The target is a thiol-disulfide oxidoreductase from Planctomycetaceae.

Target sequence: MGKFLHTSMVLTASFAWVGIAGCSNETAESTTPASEVAADSNLEKPQATEPAATEPAADQPSSTIELTEGEWSDVEEYVAAQKGKVVVVDLWSTSCLPCMTEFPHLVELHEKYGDDIVCMSFNLDYAGIKSKPPSYYRPRVEEFLQSRKAEFRNIMSTVDAIEVFDQLKMNSIPAVLVYGKDGKLAKRFDDTLLQDGEEEAFTYKDDINPFVQSLME

Starting minibinder sequence: NEEAYARLLEEIEQMDLSELDEEELWEIFQLLPGEGYRLKDREIRERHREIIDEIQAVKRERRAQ

All structures and changes in binding described here were predicted by computation, and none was checked by experiment.

Carrying phenylalanine 29 to isoleucine and arginine 42 to glutamate in the binder, the modelled complex appeared less stable than the starting one. Phe29, in the binder's second helix, had rested on the target's Ile162 and Phe165, while Arg42, in the third helix, had grazed the target's Asp196. The variant could not be placed reliably on the target. A smaller side chain at 29 may have covered the hydrophobic patch poorly, or the new glutamate may have repelled Asp196.

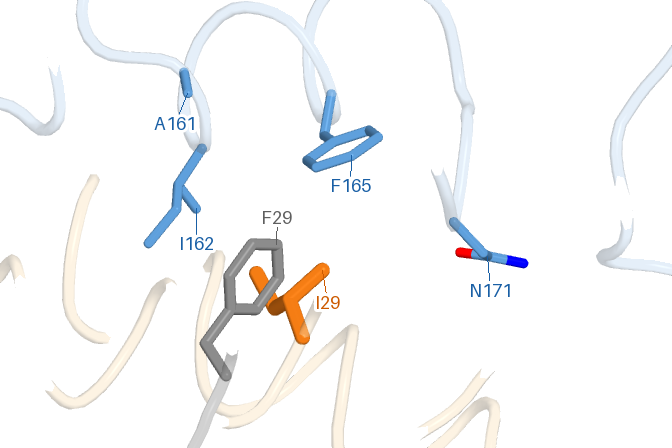
Phenylalanine 29 to isoleucine, with the old side chain in gray, the new one in orange, and target residues Ala161, Ile162, Phe165 and Asn171 in blue. Here and below, any dashes link polar atoms that lie close in one sampled model; the discussion ignores those that don't recur across predictions.

Given glutamine 30 to methionine instead, the starting binder was predicted to bind worse. Gln30, in the second helix, had made no consistent contact with the target, and the methionine design had no trustworthy bound structure, so the contacts did not explain the loss.

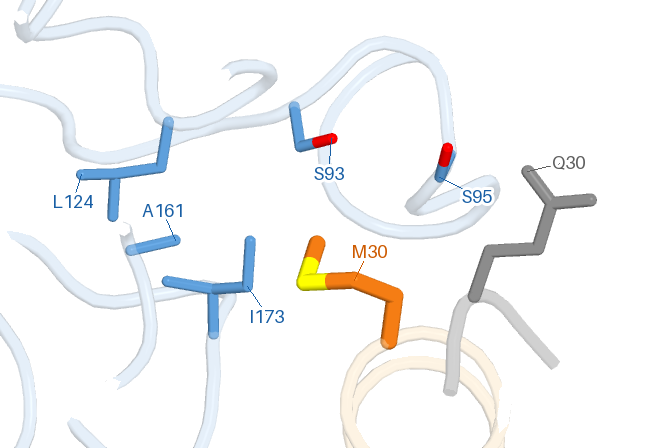
Glutamine 30 to methionine, with target residues Ser93, Ser95, Leu124, Ala161 and Ile173.

The variant with arginine 38 to glutamate and isoleucine 55 to valine was expected to bind less avidly than the start. Arg38, in the loop after the binder's second helix, had brushed the target's Pro98, Leu194 and Glu199, and Ile55, in the third helix, had leaned on the target's Ile162. Where the variant sat was uncertain. Placing an acid near Glu199 and shortening a hydrophobic side chain were both plausible costs.

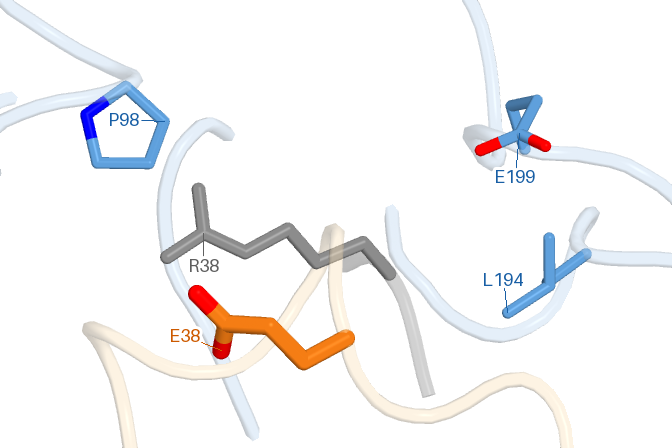
Arginine 38 to glutamate, overlaid on the earlier design's pose, with target residues Pro98, Leu194 and Glu199.

With glutamine 56 to methionine, the binder was predicted to hold the target less avidly, so the start remained the best design so far. From the third helix, Gln56 had lain against the target's Phe165 and Asp166 and hydrogen bonded to the backbone of its Met170. Methionine lacks the amide that made this bond and may also have fitted poorly, but there was no dependable bound structure to check either idea.

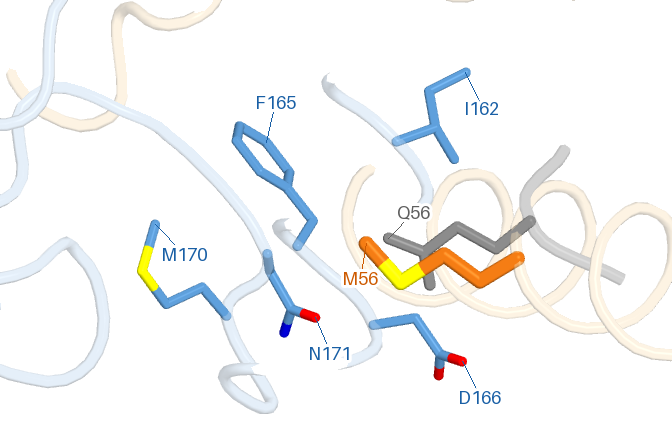
Glutamine 56 to methionine, with target residues Phe165, Asp166 and Met170.

Glutamate 13 to leucine with glycine 34 to phenylalanine gave essentially no change in predicted binding. Position 13, in the first helix, had no lasting target contact in either form. The binder's loop residue Gly34 had only skimmed the target's Pro98 and Ile173, whereas phenylalanine settled against Ser95 and Ile173. The binder shifted, however, and its Tyr37 and His48 lost hydrogen bonds to the target's backbone, perhaps cancelling the benefit of the extra packing. Neither substitution was kept.

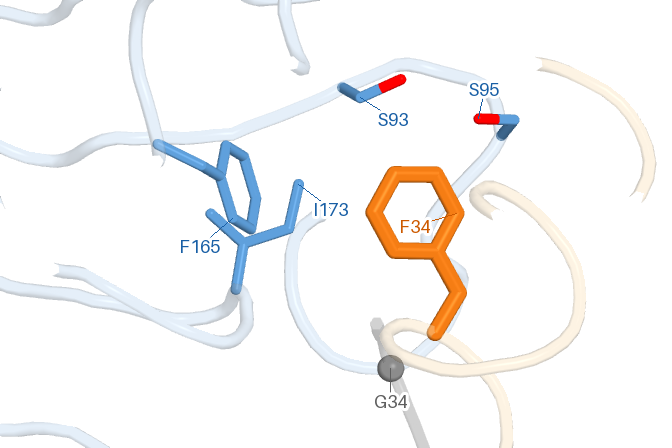
Glycine 34 to phenylalanine, with target residues Ser93, Ser95, Phe165 and Ile173.

Following proline 33 to leucine, the binder was predicted to bind far more tightly. Pro33, at the end of the second helix, had sat against the target's Phe165 and Ser172. Leucine kept Phe165 and reached Cys96 and Ile173, while its backbone hydrogen bonded to Ser172 and to the backbone of Ile173. Proline restricts the main chain and has no amide hydrogen, so leucine probably helped both by extending the hydrophobic contact and by freeing the backbone to pair with this target loop.

The binder also moved. Its Trp26 gained the target's Ile162 and its Gln30 formed a hydrogen bond to Ser95, although its Tyr37 gave up contacts with Glu200, Ala201 and Phe202. This became the best design so far, and Leu33 was carried forward.

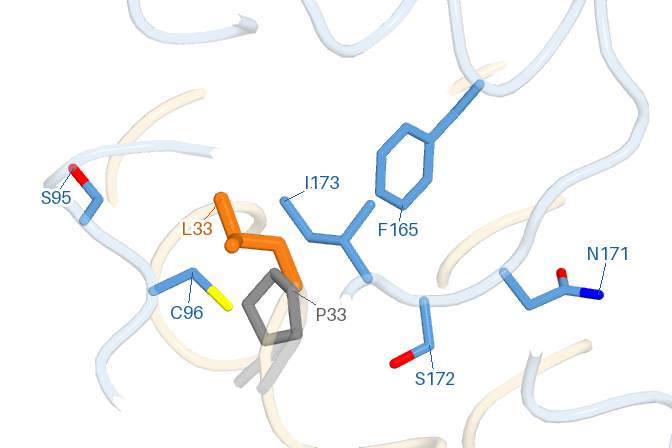
Proline 33 to leucine, with target residues Cys96, Phe165, Ser172 and Ile173.

Carrying tryptophan 26 to threonine, the computed complex appeared less stable than the best design so far. Trp26, in the second helix, had spanned the target's Ala127, Ile129, Ala161 and Ile162. Threonine held on to Ala127 and Ile129 and added a hydrogen bond to the Ala127 backbone, but in the shifted complex it fell short of Ala161 and Ile162. The new bond apparently could not replace the broad nonpolar cover of the indole ring, and tryptophan stayed.

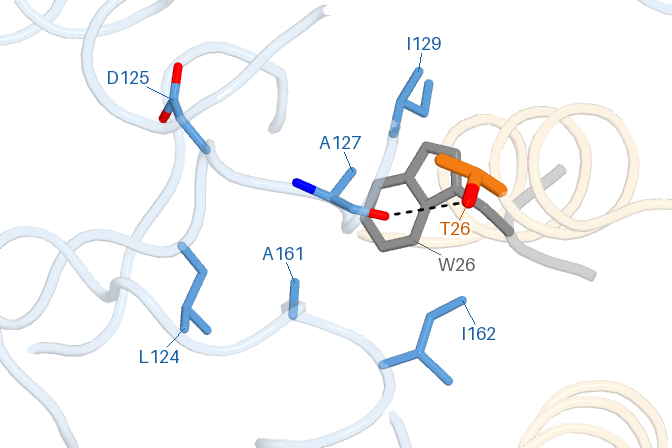
Tryptophan 26 to threonine, with target residues Ala127, Ile129, Ala161 and Ile162.

When the binder was given glutamate 22 to leucine and phenylalanine 29 to glycine, both in the second helix, it was predicted to bind far worse. Glu22 had no regular partner, but Phe29 had covered the target's Ala161, Ile162 and Phe165. No convincing bound arrangement emerged. Glycine removes the ring and tends to destabilize helices, which made it the likelier cause, though it was not tested alone.

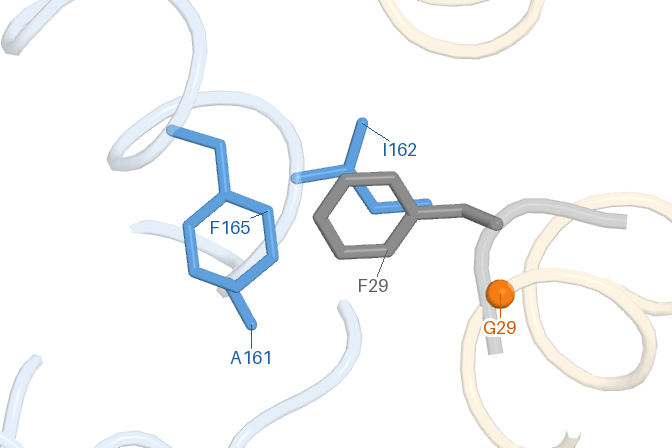
Phenylalanine 29 to glycine, with target residues Ala161, Ile162 and Phe165.

The isoleucine 52 to leucine variant was expected to bind less avidly than the best design so far. Ile52, in the third helix, had made only glancing contact with the target's Phe165, Met170 and Asn171. Leucine pressed against Asn171, and the binder shifted, gaining hydrogen bonds from its Gly34 and Tyr37 to the target's backbone. In exchange, its Phe29 left Ala161, Gln30 lost the bond to Ser95, and Leu33 left Cys96. Moving a single branch point may thus have unsettled the neighboring helix.

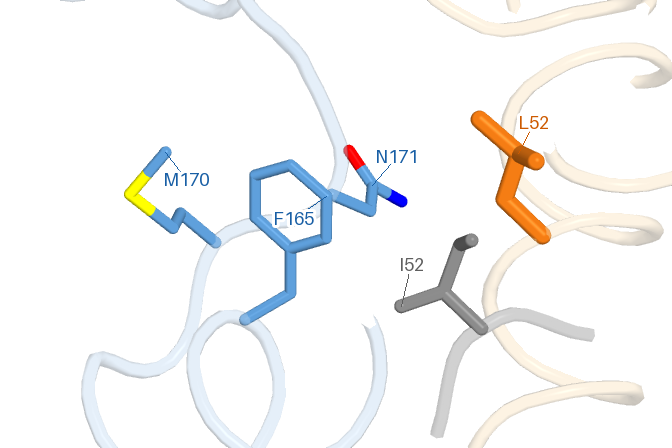
Isoleucine 52 to leucine, with target residues Phe165, Met170 and Asn171.

With methionine 15 to phenylalanine and leucine 20 to phenylalanine, the binder was modelled as binding less avidly. Both sat in the loop between its first and second helices. A faint contact with the target's Met9 passed from position 15 to position 20, and the binder's Tyr37 lost contact with Asp191. Neither ring found a firm partner, but these small differences did not clearly account for the decline.

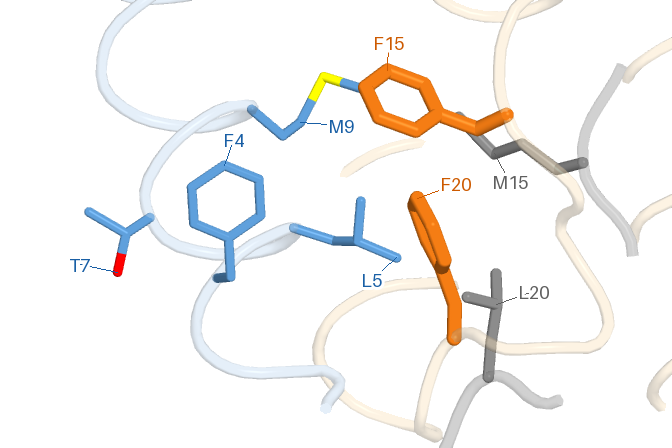
Methionine 15 and leucine 20 to phenylalanine, with target residues Phe4, Leu5, Thr7 and Met9.

Arginine 49 to threonine with glutamine 56 to asparagine made a far worse predicted binder. In the third helix, Thr49 still met the target's Asn171 as arginine had, while Asn56 kept Asp166 but lost Phe165. The binder moved, its Phe29 slipping from Ala161 and its Leu33 losing Cys96 and the hydrogen bond to Ser172. Poorer cover of Phe165 may have contributed, although the effects of the two substitutions could not be separated.

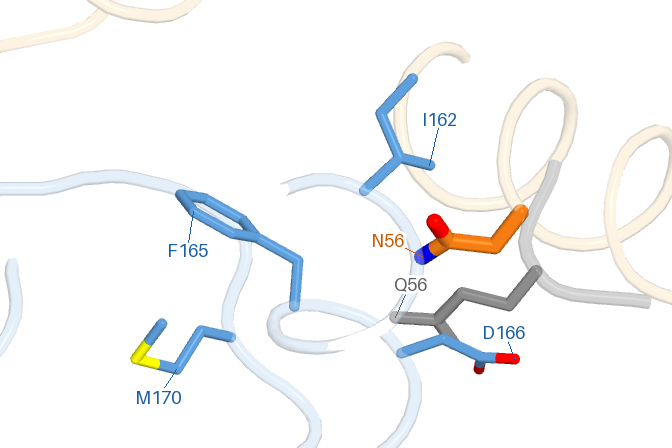
Glutamine 56 to asparagine, with target residues Ile162, Phe165, Asp166 and Met170.

Following phenylalanine 29 to tyrosine and leucine 31 to threonine, the binder was expected to bind far less tightly. Tyr29 retained the target's Ile162 and Phe165 but not Ala161, and position 31 had no stable target contact before or after. As the binder shifted, its Leu33 came to rest on Ser172 but lost Cys96 and its backbone hydrogen bonds to Ser172 and Ile173. The added hydroxyl may have suited the nonpolar patch poorly, or threonine may have weakened the second helix.

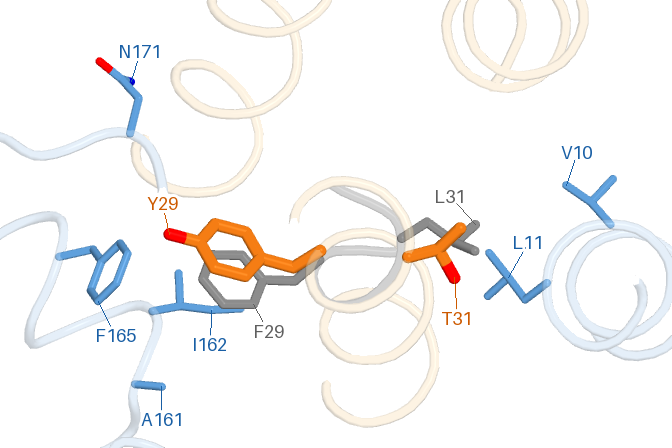
Phenylalanine 29 to tyrosine and leucine 31 to threonine, with target residues Val10, Leu11, Ala161, Ile162 and Phe165.

Carrying glutamate 19 to tyrosine and lysine 40 to valine, both in binder loops, the modelled complex appeared far less stable than the best design so far. Neither residue at 19 engaged the target. Lys40 had lain along the target's Glu199 and hydrogen bonded to its backbone, whereas valine only skirted the stretch from Asp196 to Glu199. The binder's Tyr37 regained contacts with Glu200 and Ala201, but its Leu33 lost the backbone bonds. A long, positive side chain probably suited this acidic loop better than a short, nonpolar one, though Tyr19 could have shared the blame.

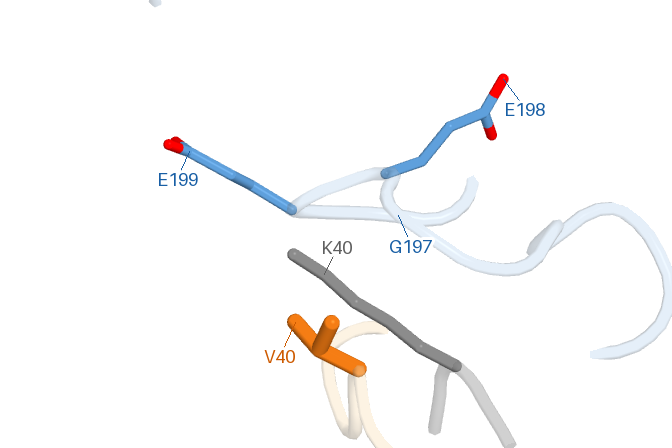
Lysine 40 to valine, with target residues Gly197, Glu198 and Glu199.

Given glycine 34 to serine and glutamine 56 to threonine, the binder was predicted to bind better. Gly34 had hovered at the edge of the target's Cys96, Pro98, Ser172 and Ile173, and serine made firm contact with Cys96 and Pro98. Thr56 kept glutamine's contacts with Phe165 and Asp166, which asparagine had not fully done. The binder resettled so that its Leu25 reached Ile162 and its Tyr37 recovered packing with Glu200 and a backbone bond to Ala201, while its Arg45 lost a hydrogen bond to Leu194 and its Arg60 no longer lay against Asp166.

Serine may have filled a small gap, and threonine's methyl group may have suited Phe165, but neither could be credited alone. Both joined Leu33 in the new best design so far.

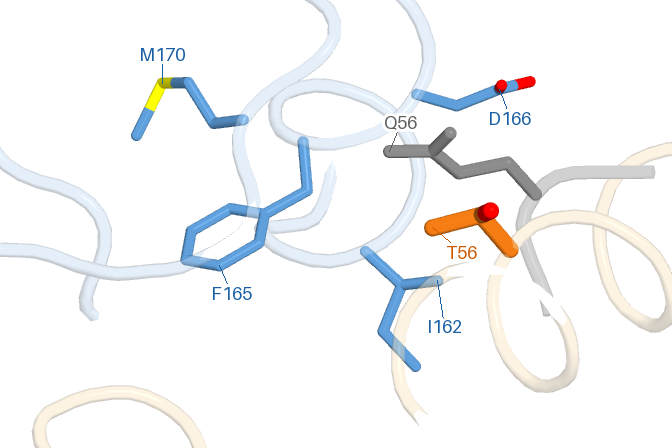
Glutamine 56 to threonine, with target residues Ile162, Phe165, Asp166 and Met170.

The arginine 38 to glycine variant was expected to bind far less avidly than that design. Arg38 had rested on the target's Glu200, and glycine offered no contact in its place. The binder shifted, gaining some packing through its Ile52 and Arg60 but losing the Leu25 contact with Ile162 and the Leu33 backbone bonds. As with the earlier glutamate here, a positive charge was removed near an acidic target loop, and glycine may also have made the binder's own loop too flexible.

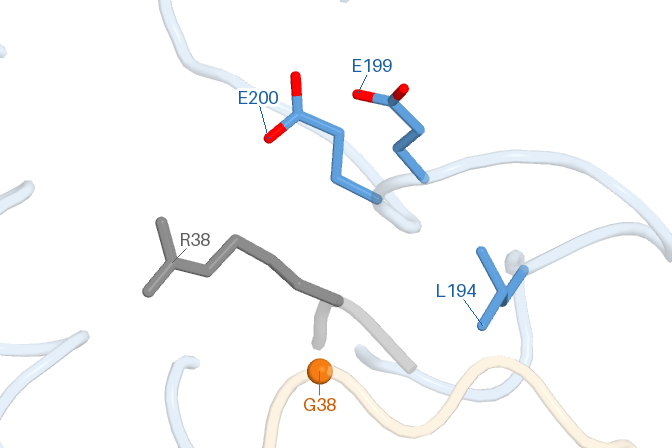
Arginine 38 to glycine, with target residues Leu194, Glu199 and Glu200.

With arginine 49 to alanine, the binder was predicted to bind much as before. Arg49 had lain against the target's Asn171, formed a salt bridge with Asp191 and hydrogen bonded to that residue's backbone. Alanine merely brushed Asn171, yet the rest of the interface held. Salt bridges can contribute little overall because both partners give up favorable contact with water, which may have applied here. The substitution was not kept.

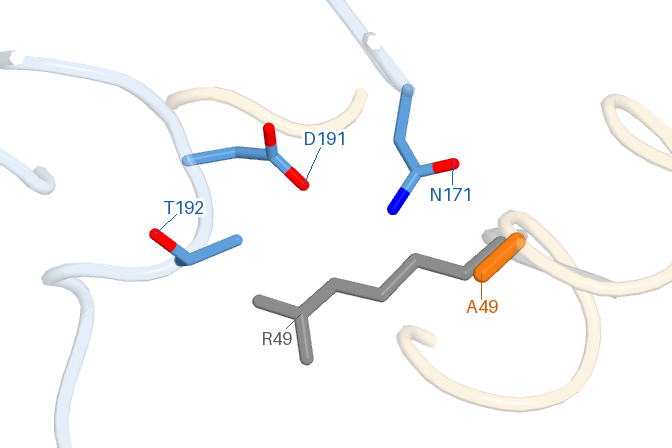
Arginine 49 to alanine, with target residues Asn171, Asp191 and Thr192.

Glutamate 35 to lysine together with arginine 49 to alanine gave a far worse predicted binder. The binder's loop residue Glu35 had only grazed the target's Ser172, and lysine found no steady partner. Ala49 contacted Asn171 but lacked arginine's links to Asp191. The binder shifted, and although its Arg38 gained a salt bridge with Glu200, its Leu25 left Ile162 and the Leu33 backbone bonds disappeared. Since Ala49 alone had been neutral, the loss pointed to Lys35, by itself or in combination. The charge reversal may have rearranged a loop that already held Arg38 and Lys40.

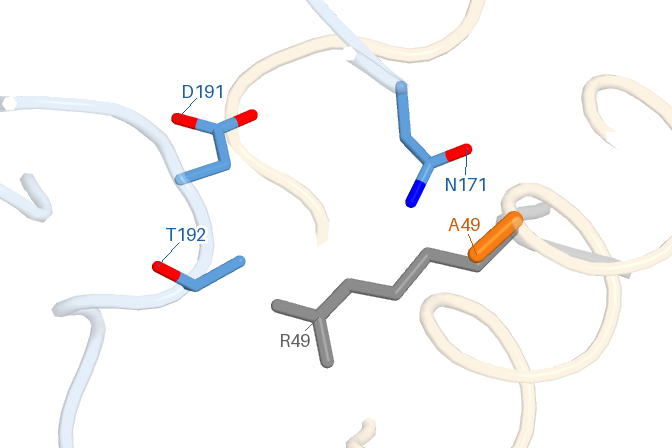
Arginine 49 to alanine in the design also carrying Lys35, with target residues Asn171, Asp191 and Thr192.

The best design overall combined proline 33 to leucine, glycine 34 to serine and glutamine 56 to threonine. It was predicted to bind far better than the start, and its interface was modelled with confidence.

Final sequence: NEEAYARLLEEIEQMDLSELDEEELWEIFQLLLSEGYRLKDREIRERHREIIDEITAVKRERRAQ

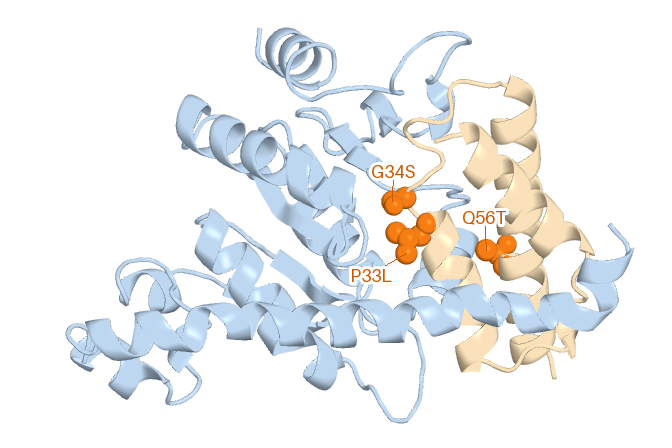
The whole final complex, with the target in pale blue, the binder in pale orange and the side chains that differ from the start as orange spheres.

Against this target, the predictions favored large hydrophobic side chains on the binder's second helix: tryptophan at 26 to reach from the target's Ala127 and Ile129 to Ala161 and Ile162, and phenylalanine at 29 to cover Ala161, Ile162 and Phe165. The clearest gain came from leucine at 33, with its backbone bonded to the target's Ser172 and Ile173, an arrangement lost in several of the poorest designs. Glutamine was preferred to methionine at 30, isoleucine to leucine at 52, and the small polar residues serine at 34 and threonine at 56 were favored as a pair.

The favored designs also set the binder's Tyr37, Arg38 and Lys40 against the target's acidic loop around Glu199 and Glu200. The binder's Arg45, Lys59, Arg60 and Arg63 formed salt bridges as well, but were never varied, and the one from Arg49 appeared dispensable. The predictions argued against proline at 33, a small residue at 26, glycine at 38 and methionine at 56. Less directly, through paired substitutions, they also argued against replacing Phe29 or Lys40 and against placing a positive charge at 35.